# Fitting a minibinder to the helical surface of FliJ

A helical surface that mixes greasy and polar side chains poses a double problem: a binder has to cover the hydrocarbon without stranding charges or hydrogen-bonding groups away from water. The site on the flagellar protein FliJ from Dyella was such a surface, with leucines, valines and alanines lying among threonines, glutamines, histidines and charged residues.

Target sequence: MSGRKQHAYEVALRMARVKELRAQMALAESVDKEQTAKQHVETVEAAREKVSLAVHACVVDERPVDLARYELLTQLSSALTDTWQHANNKLAQAAQQRTEKASENVQAKRHRERVHEHLDDVRLVLAHERAAKAMEEGVELWLESRGEAP

The binder had 90 residues and faced FliJ with its first two helices.

Starting binder sequence: SVNAEKAEDLIQAFIDLANKKGILTDDQIEFVAEFFAENAPPEALIEAAEKKIEFYESGGQGESDVGALVTPEERVEALKKMIEFLEKLL

Folding the sequences together gives this model.
Amino acid sequence: MSGRKQHAYEVALRMARVKELRAQMALAESVDKEQTAKQHVETVEAAREKVSLAVHACVVDERPVDLARYELLTQLSSALTDTWQHANNKLAQAAQQRTEKASENVQAKRHRERVHEHLDDVRLVLAHERAAKAMEEGVELWLESRGEAP
Amino acid sequence: SVNAEKAEDLIQAFIDLANKKGILTDDQIEFVAEFFAENAPPEALIEAAEKKIEFYESGGQGESDVGALVTPEERVEALKKMIEFLEKLL
């Protein structure tokens, strides 16, 4: 029955709207996580730049060169490179998650749109059926008022 | 926060340094502490170091700790010395 079909699509539309909202929230969360990961990479890059400047200063500005300081700073630079690699790996993971959540959001939107279109189609059919039935009933009542109905 | 995240990254780099180089001298730890304090608030660095101490004292091991030249106890000792120098900068 068309009324049962309309109700089924109304329920499906509410569920699709909830799913779309959840996908939007998941995308927003993934964007925040990616931004945080970018911040970490920038922080480590800033520290690496400061160490690089300090290494340069040991060689250029100091007479005689403090080899113990130079060695320590170059080893610290190596450790920060390891930290930088870890931060970049986290950023890559966060960027991939954001891409996946963006795709899921598009899919959820398209699904909700398809369900809405089906519901609109069902509602149109039911509106036409009700109009046709109302016209038929009006003709029958008119005939009864004239005494022509059996 | 930005300062807390920066401090955590710097303290991890300090641990990575000790893992690769071995036991650091007090002069080396002092130099690193003073350099880090130019890049992050000493309070945030102390908090990050304390979190790492708790991690190692609970038996934790990070990925970078595999194959290290220092034991968890030696990392904790280095972190405690780092905190001592940072407290002088408060």
């Amino acid at each position: 029955m068309s009324g049962r079909k309309q109700h089924a699509y109304e329920v499906a539309l509410r569920m699709a709207r909830v799913k779309e909202l959840r996908a939007q929230m998941a995308l927003a969360e993934s964007v925040d996580k990616e931004q945080t990961a970018k911040q970490h990479v920038e922080t480590v890059e800033a520290a690496r730049e400061k160490v690089s400047l300090a290494v340069h200063a040991c060689v250029v500005d100091e007479r005689p060169v403090d080899l113990a300081r130079y060695e320590l700073l170059t080893q610290l630079s190596s450790a920060l490179t390891d930290t930088w690699q870890h931060a970049n790996n986290k950023l890559a993971q966060a960027a991939q998650q954001r891409t996946e959540k963006a795709s899921e959001n598009v899919q959820a939107k398209r699904h909700r749109e398809r369900v809405h279109e089906h519901l609109d189609d069902v509602r149109l059919v039911l509106a036409h059926e009700r109009a046709a039935k109302a016209m038929e009933e009006g003709v029958e009542l008119w005939l009864e008022s004239r005494g022509e109905a059996p | 926060s930005v300062n807390a995240e920066k401090a955590e990254d710097l303290i991890q780099a300090f641990i990575d340094l000790a893992n690769k180089k071995g036991i650091l001298t007090d002069d080396q730890i002092e130099f690193v502490a003073e350099f880090f304090a130019e890049n992050a608030p000493p309070e945030a660095l102390i908090e990050a170091a304390e979190k790492k101490i708790e991690f190692y004292e609970s038996g934790g091991q990070g990925e970078s700790d595999v194959g290290a030249l220092v034991t968890p106890e030696e990392r904790v000792e280095a972190l405690k010395k780092m905190i001592e120098f940072l407290e002088k900068l408060l």

Each variant made one swap in the incumbent, the best design up to that point. Nothing was measured in a lab: both the structures and the outcomes were computed.

## 1. D16N

The binder's D16, in helix 1, only grazed the target's A79 and T83. The D16N variant's predicted binding paralleled the incumbent's, and the swap was not kept. Asparagine rested against target A79, and the negative charge seemed dispensable here.

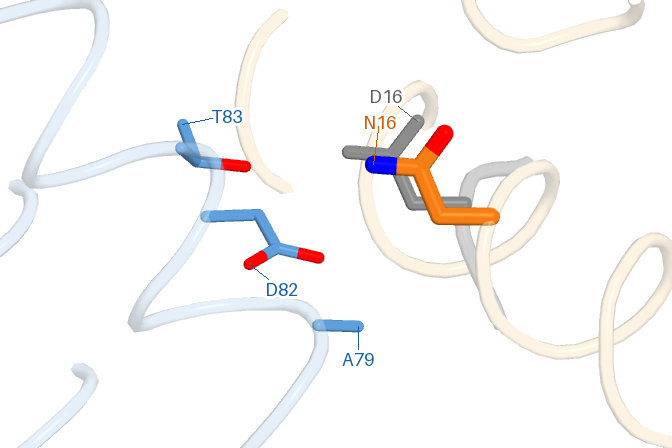
D16N near target A79, D82 and T83, with the old side chain in gray, the new one in orange and target residues in blue. In every panel, a dashed line is a polar contact in that particular model; the description keeps to bonds found in a majority of the models.

## 2. E5V

Early in helix 1, the binder's E5 brushed target T36, Q39 and H40. The thing to know about E5V is that it greatly weakened the predicted interaction, so E5 stayed. The variant could not be placed reliably on FliJ, leaving no contacts to interpret. A purely nonpolar side chain may have suited these polar neighbors poorly.

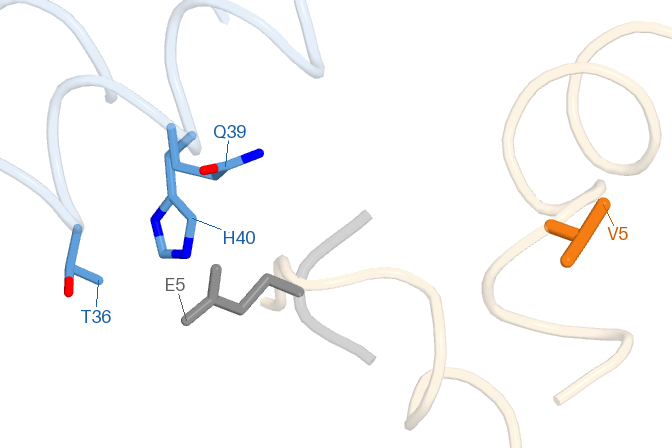
E5V, laid onto the earlier design's pose, beside target T36, Q39 and H40.

## 3. A13V

The binder's A13, in helix 1, sat against target L80. After A13V, the binder was predicted to hold on more loosely than the incumbent, and alanine remained. No dependable arrangement of the complex emerged. Valine's two extra methyl groups may have needed more room than the position offered.

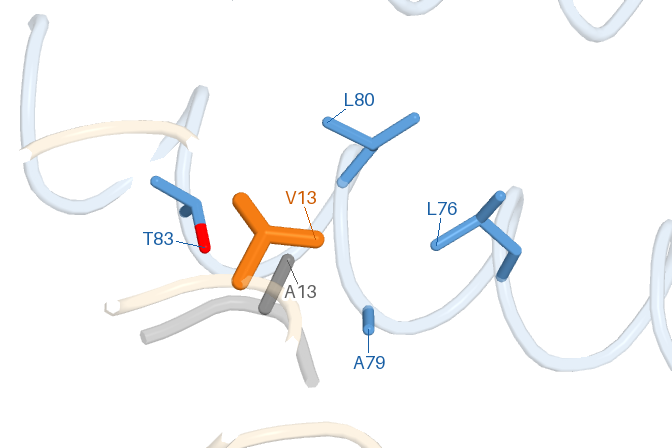
A13V with target L76, A79, L80 and T83.

## 4. F31V

In helix 2, the binder's F31 lay across target R69, L72 and L73. The F31V variant's affinity was estimated to be close to that of the incumbent, which kept its place. Valine reached only target L72, suggesting that the ring's wider coverage added little.

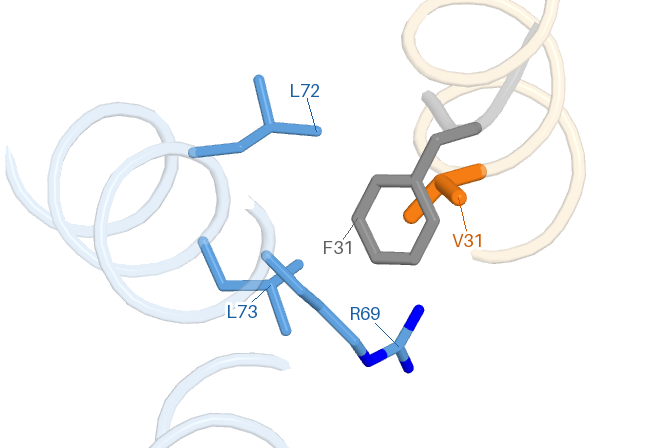
F31V facing target R69, L72 and L73.

## 5. D9S

The binder's D9, in helix 1, touched target V44. In predicted binding, the D9S variant underperformed the incumbent and was set aside. Its position on the target was uncertain, so contacts could not explain the loss.

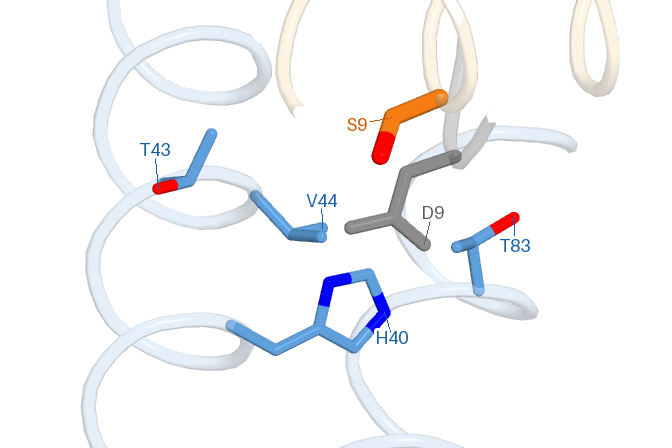
D9S among target H40, T43, V44 and T83.

## 6. N39M

The binder's N39, in helix 2, leaned on target K50. N39M strengthened the modelled interaction, and this variant became the incumbent. Methionine kept the contact with target K50 and also reached A47. Its flexible, nonpolar side chain probably matched the alanine's methyl group and the lysine's hydrocarbon stem better than a short, polar amide had.

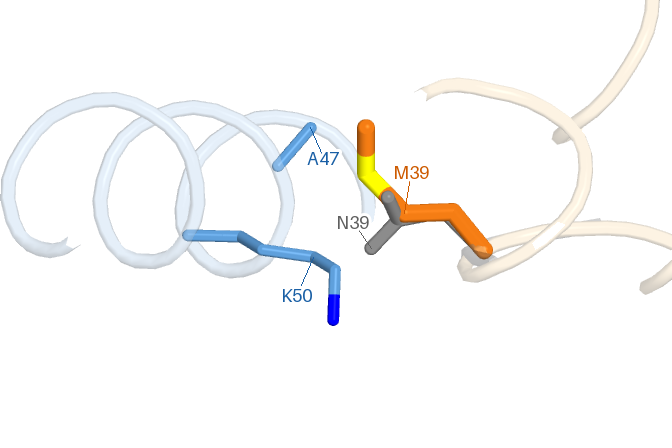
N39M alongside target A47 and K50.

## 7. M39K

The binder's new M39 covered target A47 and K50. After M39K, the binder was expected to grip far more loosely than the incumbent, so methionine stayed. The prediction gave no trustworthy binding geometry. Lysine is long and flexible like methionine, but it would bring a positive charge to a nonpolar spot beside the target's own K50, a plausible source of the penalty.

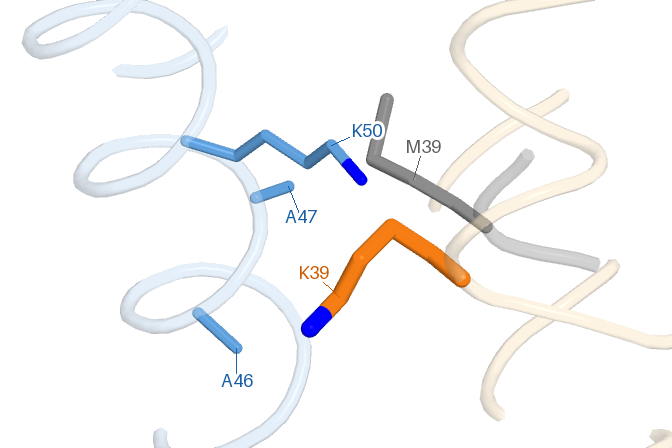
M39K with target A46, A47 and K50.

## 8. F31W

The binder's F31 still met target R69, L72 and L73. The estimated affinity of the F31W variant was near the incumbent's, and phenylalanine was retained. Tryptophan touched the same residues. Elsewhere, binder K21 gained contact with target L72, while binder D9 and V32 lost their packing against target H40 and L72, respectively. With valine also tolerated, this position appeared undemanding about the size of its hydrophobic side chain.

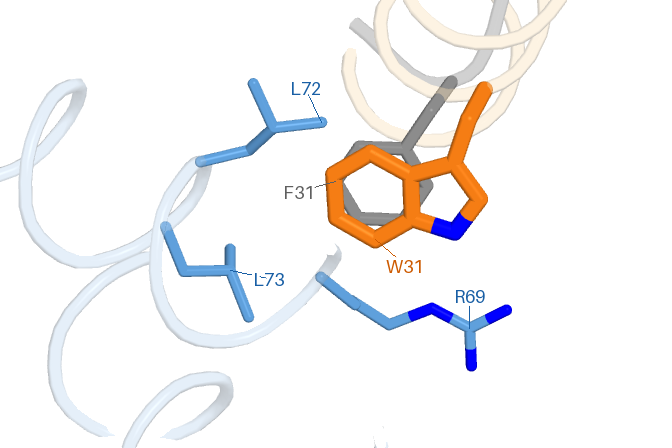
F31W beside target R69, L72 and L73.

## 9. K20E

The binder's K20, in helix 1, formed a salt bridge with target D82. Reversing its charge with K20E left the predicted interaction essentially alone, and the incumbent stood. Glutamate found no lasting partner on the target. Salt bridges near solvent often yield little net benefit, because water already stabilizes the separate charges, and that may have applied here.

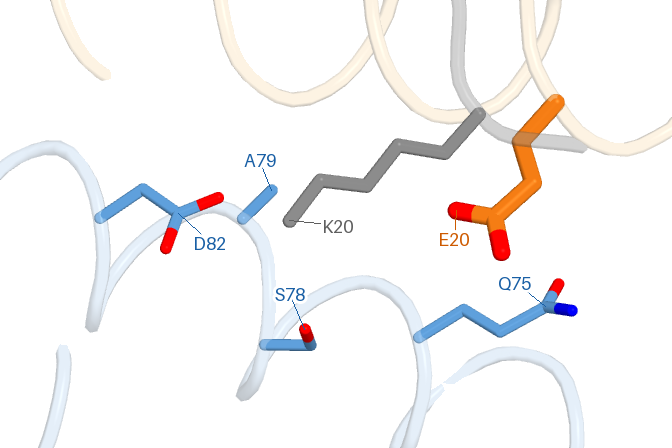
K20E near target Q75, S78, A79 and D82.

## 10. E5S

In the incumbent, binder E5 rested on target H40. The computed binding of the E5S variant roughly matched the incumbent's, so the swap was not carried forward. Serine only skimmed target H40. Apparently neither glutamate's length nor its charge was required, at least with a small polar residue in its place.

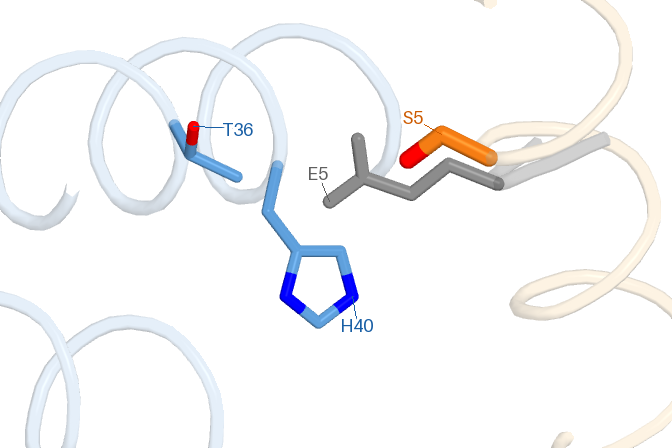
E5S next to target T36 and H40.

## 11. E5T

Binder E5, still against target H40, was next swapped for threonine. E5T was predicted to strengthen the interaction, and it joined N39M in a new incumbent. Threonine contacted both Q39 and H40 of the target, and binder D9 gained a hydrogen bond to target T43.

Threonine may have offered a useful combination: more packing surface than serine, and a hydroxyl that the similarly shaped valine lacks. Valine had been tried before N39M, however, so that comparison was imperfect.

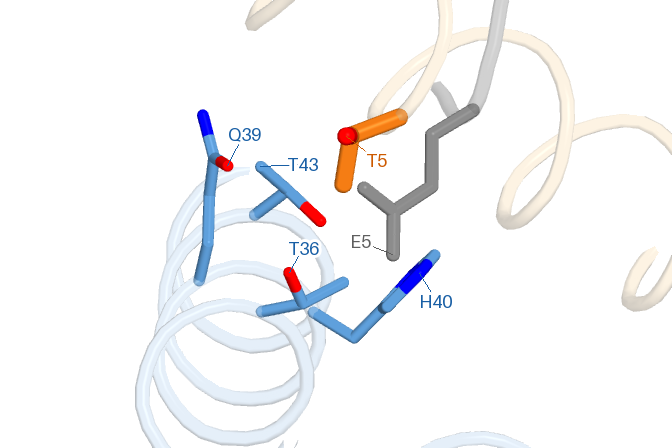
E5T with target T36, Q39, H40 and T43.

## 12. D9S

Binder D9 now made hydrogen bonds to target H40 and T43 and lay against H40 and V44. After D9S, the binder was modelled as holding on more tightly than the incumbent, and the swap was kept. Serine hydrogen-bonded to target H40 and nestled against T43. Binder L10, L17 and K20 gained packing against target T43, L76 and S78, respectively, while binder V32 lost touch with target L72.

The smaller residue may have let helix 1 settle more snugly along FliJ. The same swap had been unfavorable in the starting design, so its effect seemed to depend on N39M, E5T or both. T5, one helical turn away, was a plausible partner, but no variant separated the two.

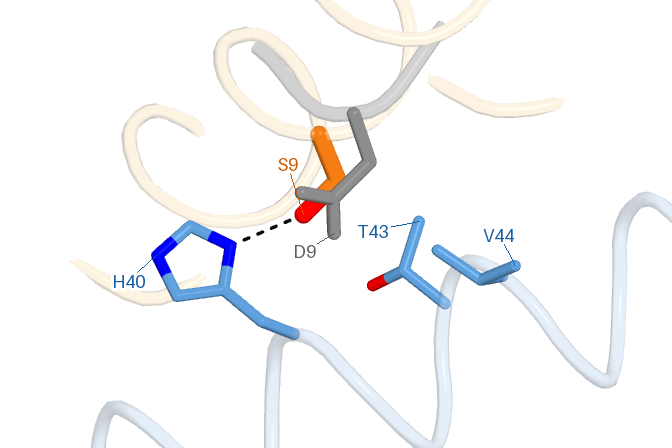
D9S beside target H40, T43 and V44.

## 13. E38H

In helix 2, binder E38 lay along target K50 and formed a salt bridge with it. The E38H variant's affinity was estimated to be similar to the incumbent's, and E38 stayed. Histidine made no persistent contact with FliJ, and binder F35 lost its contact with target L76. As at binder position 20, an attractive-looking charge pair seemed to contribute little.

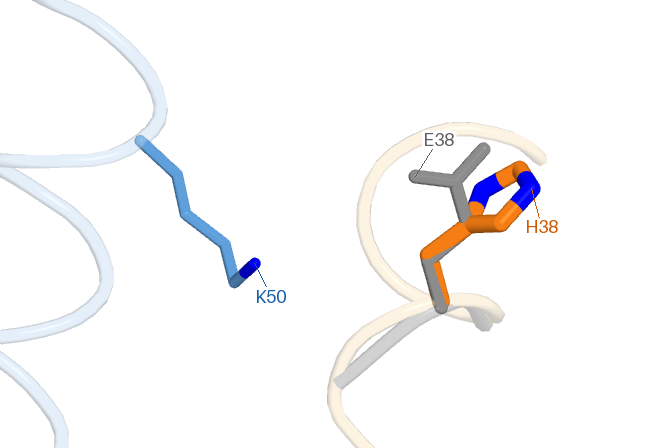
E38H and target K50.

## 14. D16E

By this stage, binder D16 made a hydrogen bond to target T83. The D16E variant fell short of the incumbent in predicted binding and was dropped. Glutamate kept a hydrogen bond to target T83, added one to its backbone and pressed against it, while binder K20 lost its packing on target S78.

The richer local contacts did not explain the result. Since the similarly sized asparagine had earlier been tolerated in place of aspartate, the extra length may have nudged helix 1 out of its preferred fit.

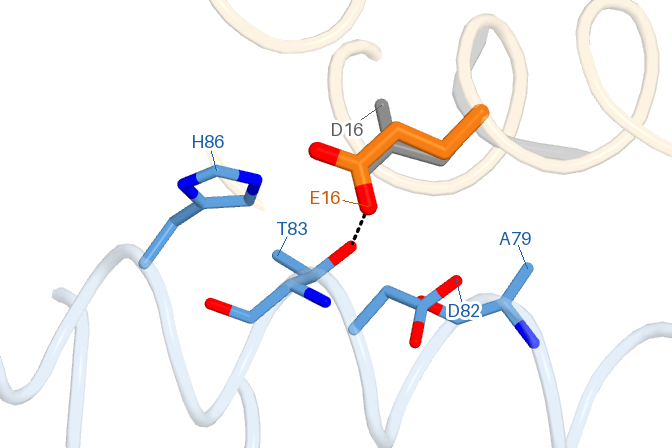
D16E among target A79, D82, T83 and H86.

## 15. A13V

Binder A13 still sat against target L80, now in a helix carrying T5 and S9. A13V weakened the computed interaction, and alanine was retained. Valine touched target L80 and T83, and binder S9 gained packing on target H40. However, binder T5 lost its contact with target H40, and binder F35 with target L73. Added bulk here probably disturbed the fit elsewhere, consistent with valine's earlier showing.

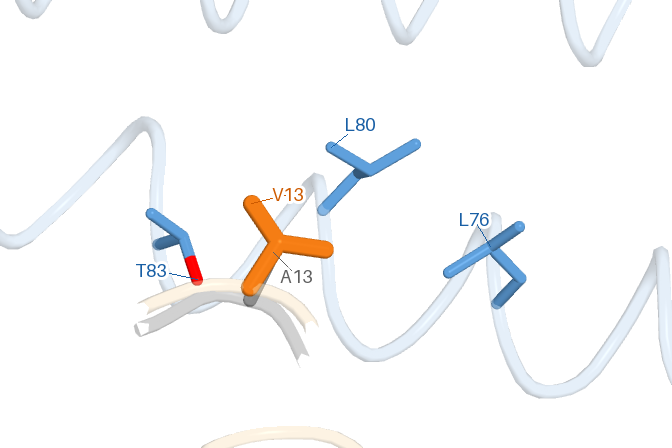
A13V facing target L76, L80 and T83.

## 16. K20L

Binder K20 touched and hydrogen-bonded to target S78, besides its salt bridge with target D82. After K20L, the binder was predicted to hold on about as tightly as the incumbent, which remained unchanged. Leucine lay against target S78 and A79. Nonpolar contact may have replaced the polar links, though the tolerance of glutamate suggested more simply that little depended on this side chain.

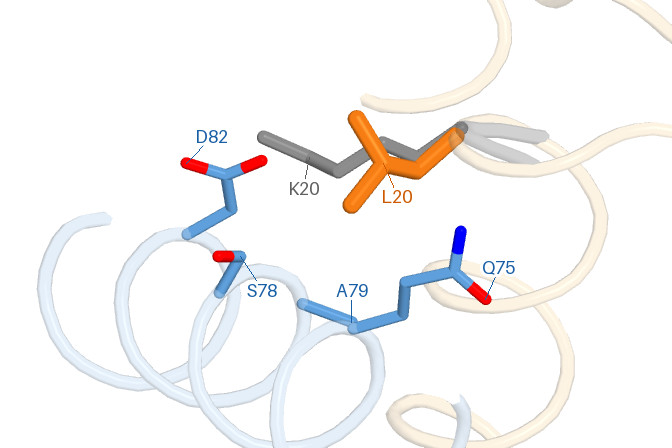
K20L with target Q75, S78, A79 and D82.

## The final design

The best design overall was variant 12, carrying E5T, D9S and N39M. Its predicted binding ranked far above that of the start, and its interface was modelled with confidence.

Final binder sequence: SVNATKAESLIQAFIDLANKKGILTDDQIEFVAEFFAEMAPPEALIEAAEKKIEFYESGGQGESDVGALVTPEERVEALKKMIEFLEKLL

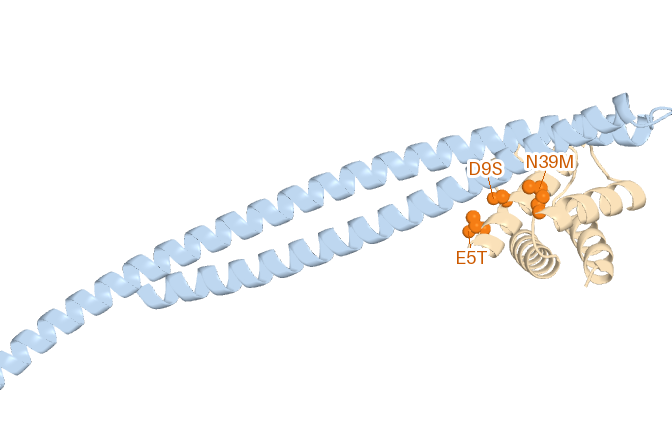
The whole final complex, with the target in pale blue, the binder in pale orange and the side chains that differ from the start as orange spheres.

## What FliJ wanted from a binder

Along binder helix 1, the predictions favored compact side chains. Threonine at position 5 and serine at 9 suited the polar patch of target Q39, H40 and T43, although serine helped only once T5 and M39 were present. Position 13 did better with alanine against target L80, and position 16 with a short polar residue near target T83.

On helix 2, the predictions favored methionine at position 39, spread over target A46, A47 and K50. Binder L17, F35 and F36 provided hydrophobic cover around target L76, but they were never swapped, so their importance rested on modelled contacts alone. Binder position 31 accepted smaller and larger hydrophobic residues, and the salt bridges from positions 20 and 38 could each be lost with little predicted change.

The choices to avoid in the binder, by these predictions, were above all valine at 5 and lysine at 39, followed by extra bulk at 13 and extra length at 16. Those last two added local contacts yet ranked lower, a reason to judge each swap by the fit of the whole interface.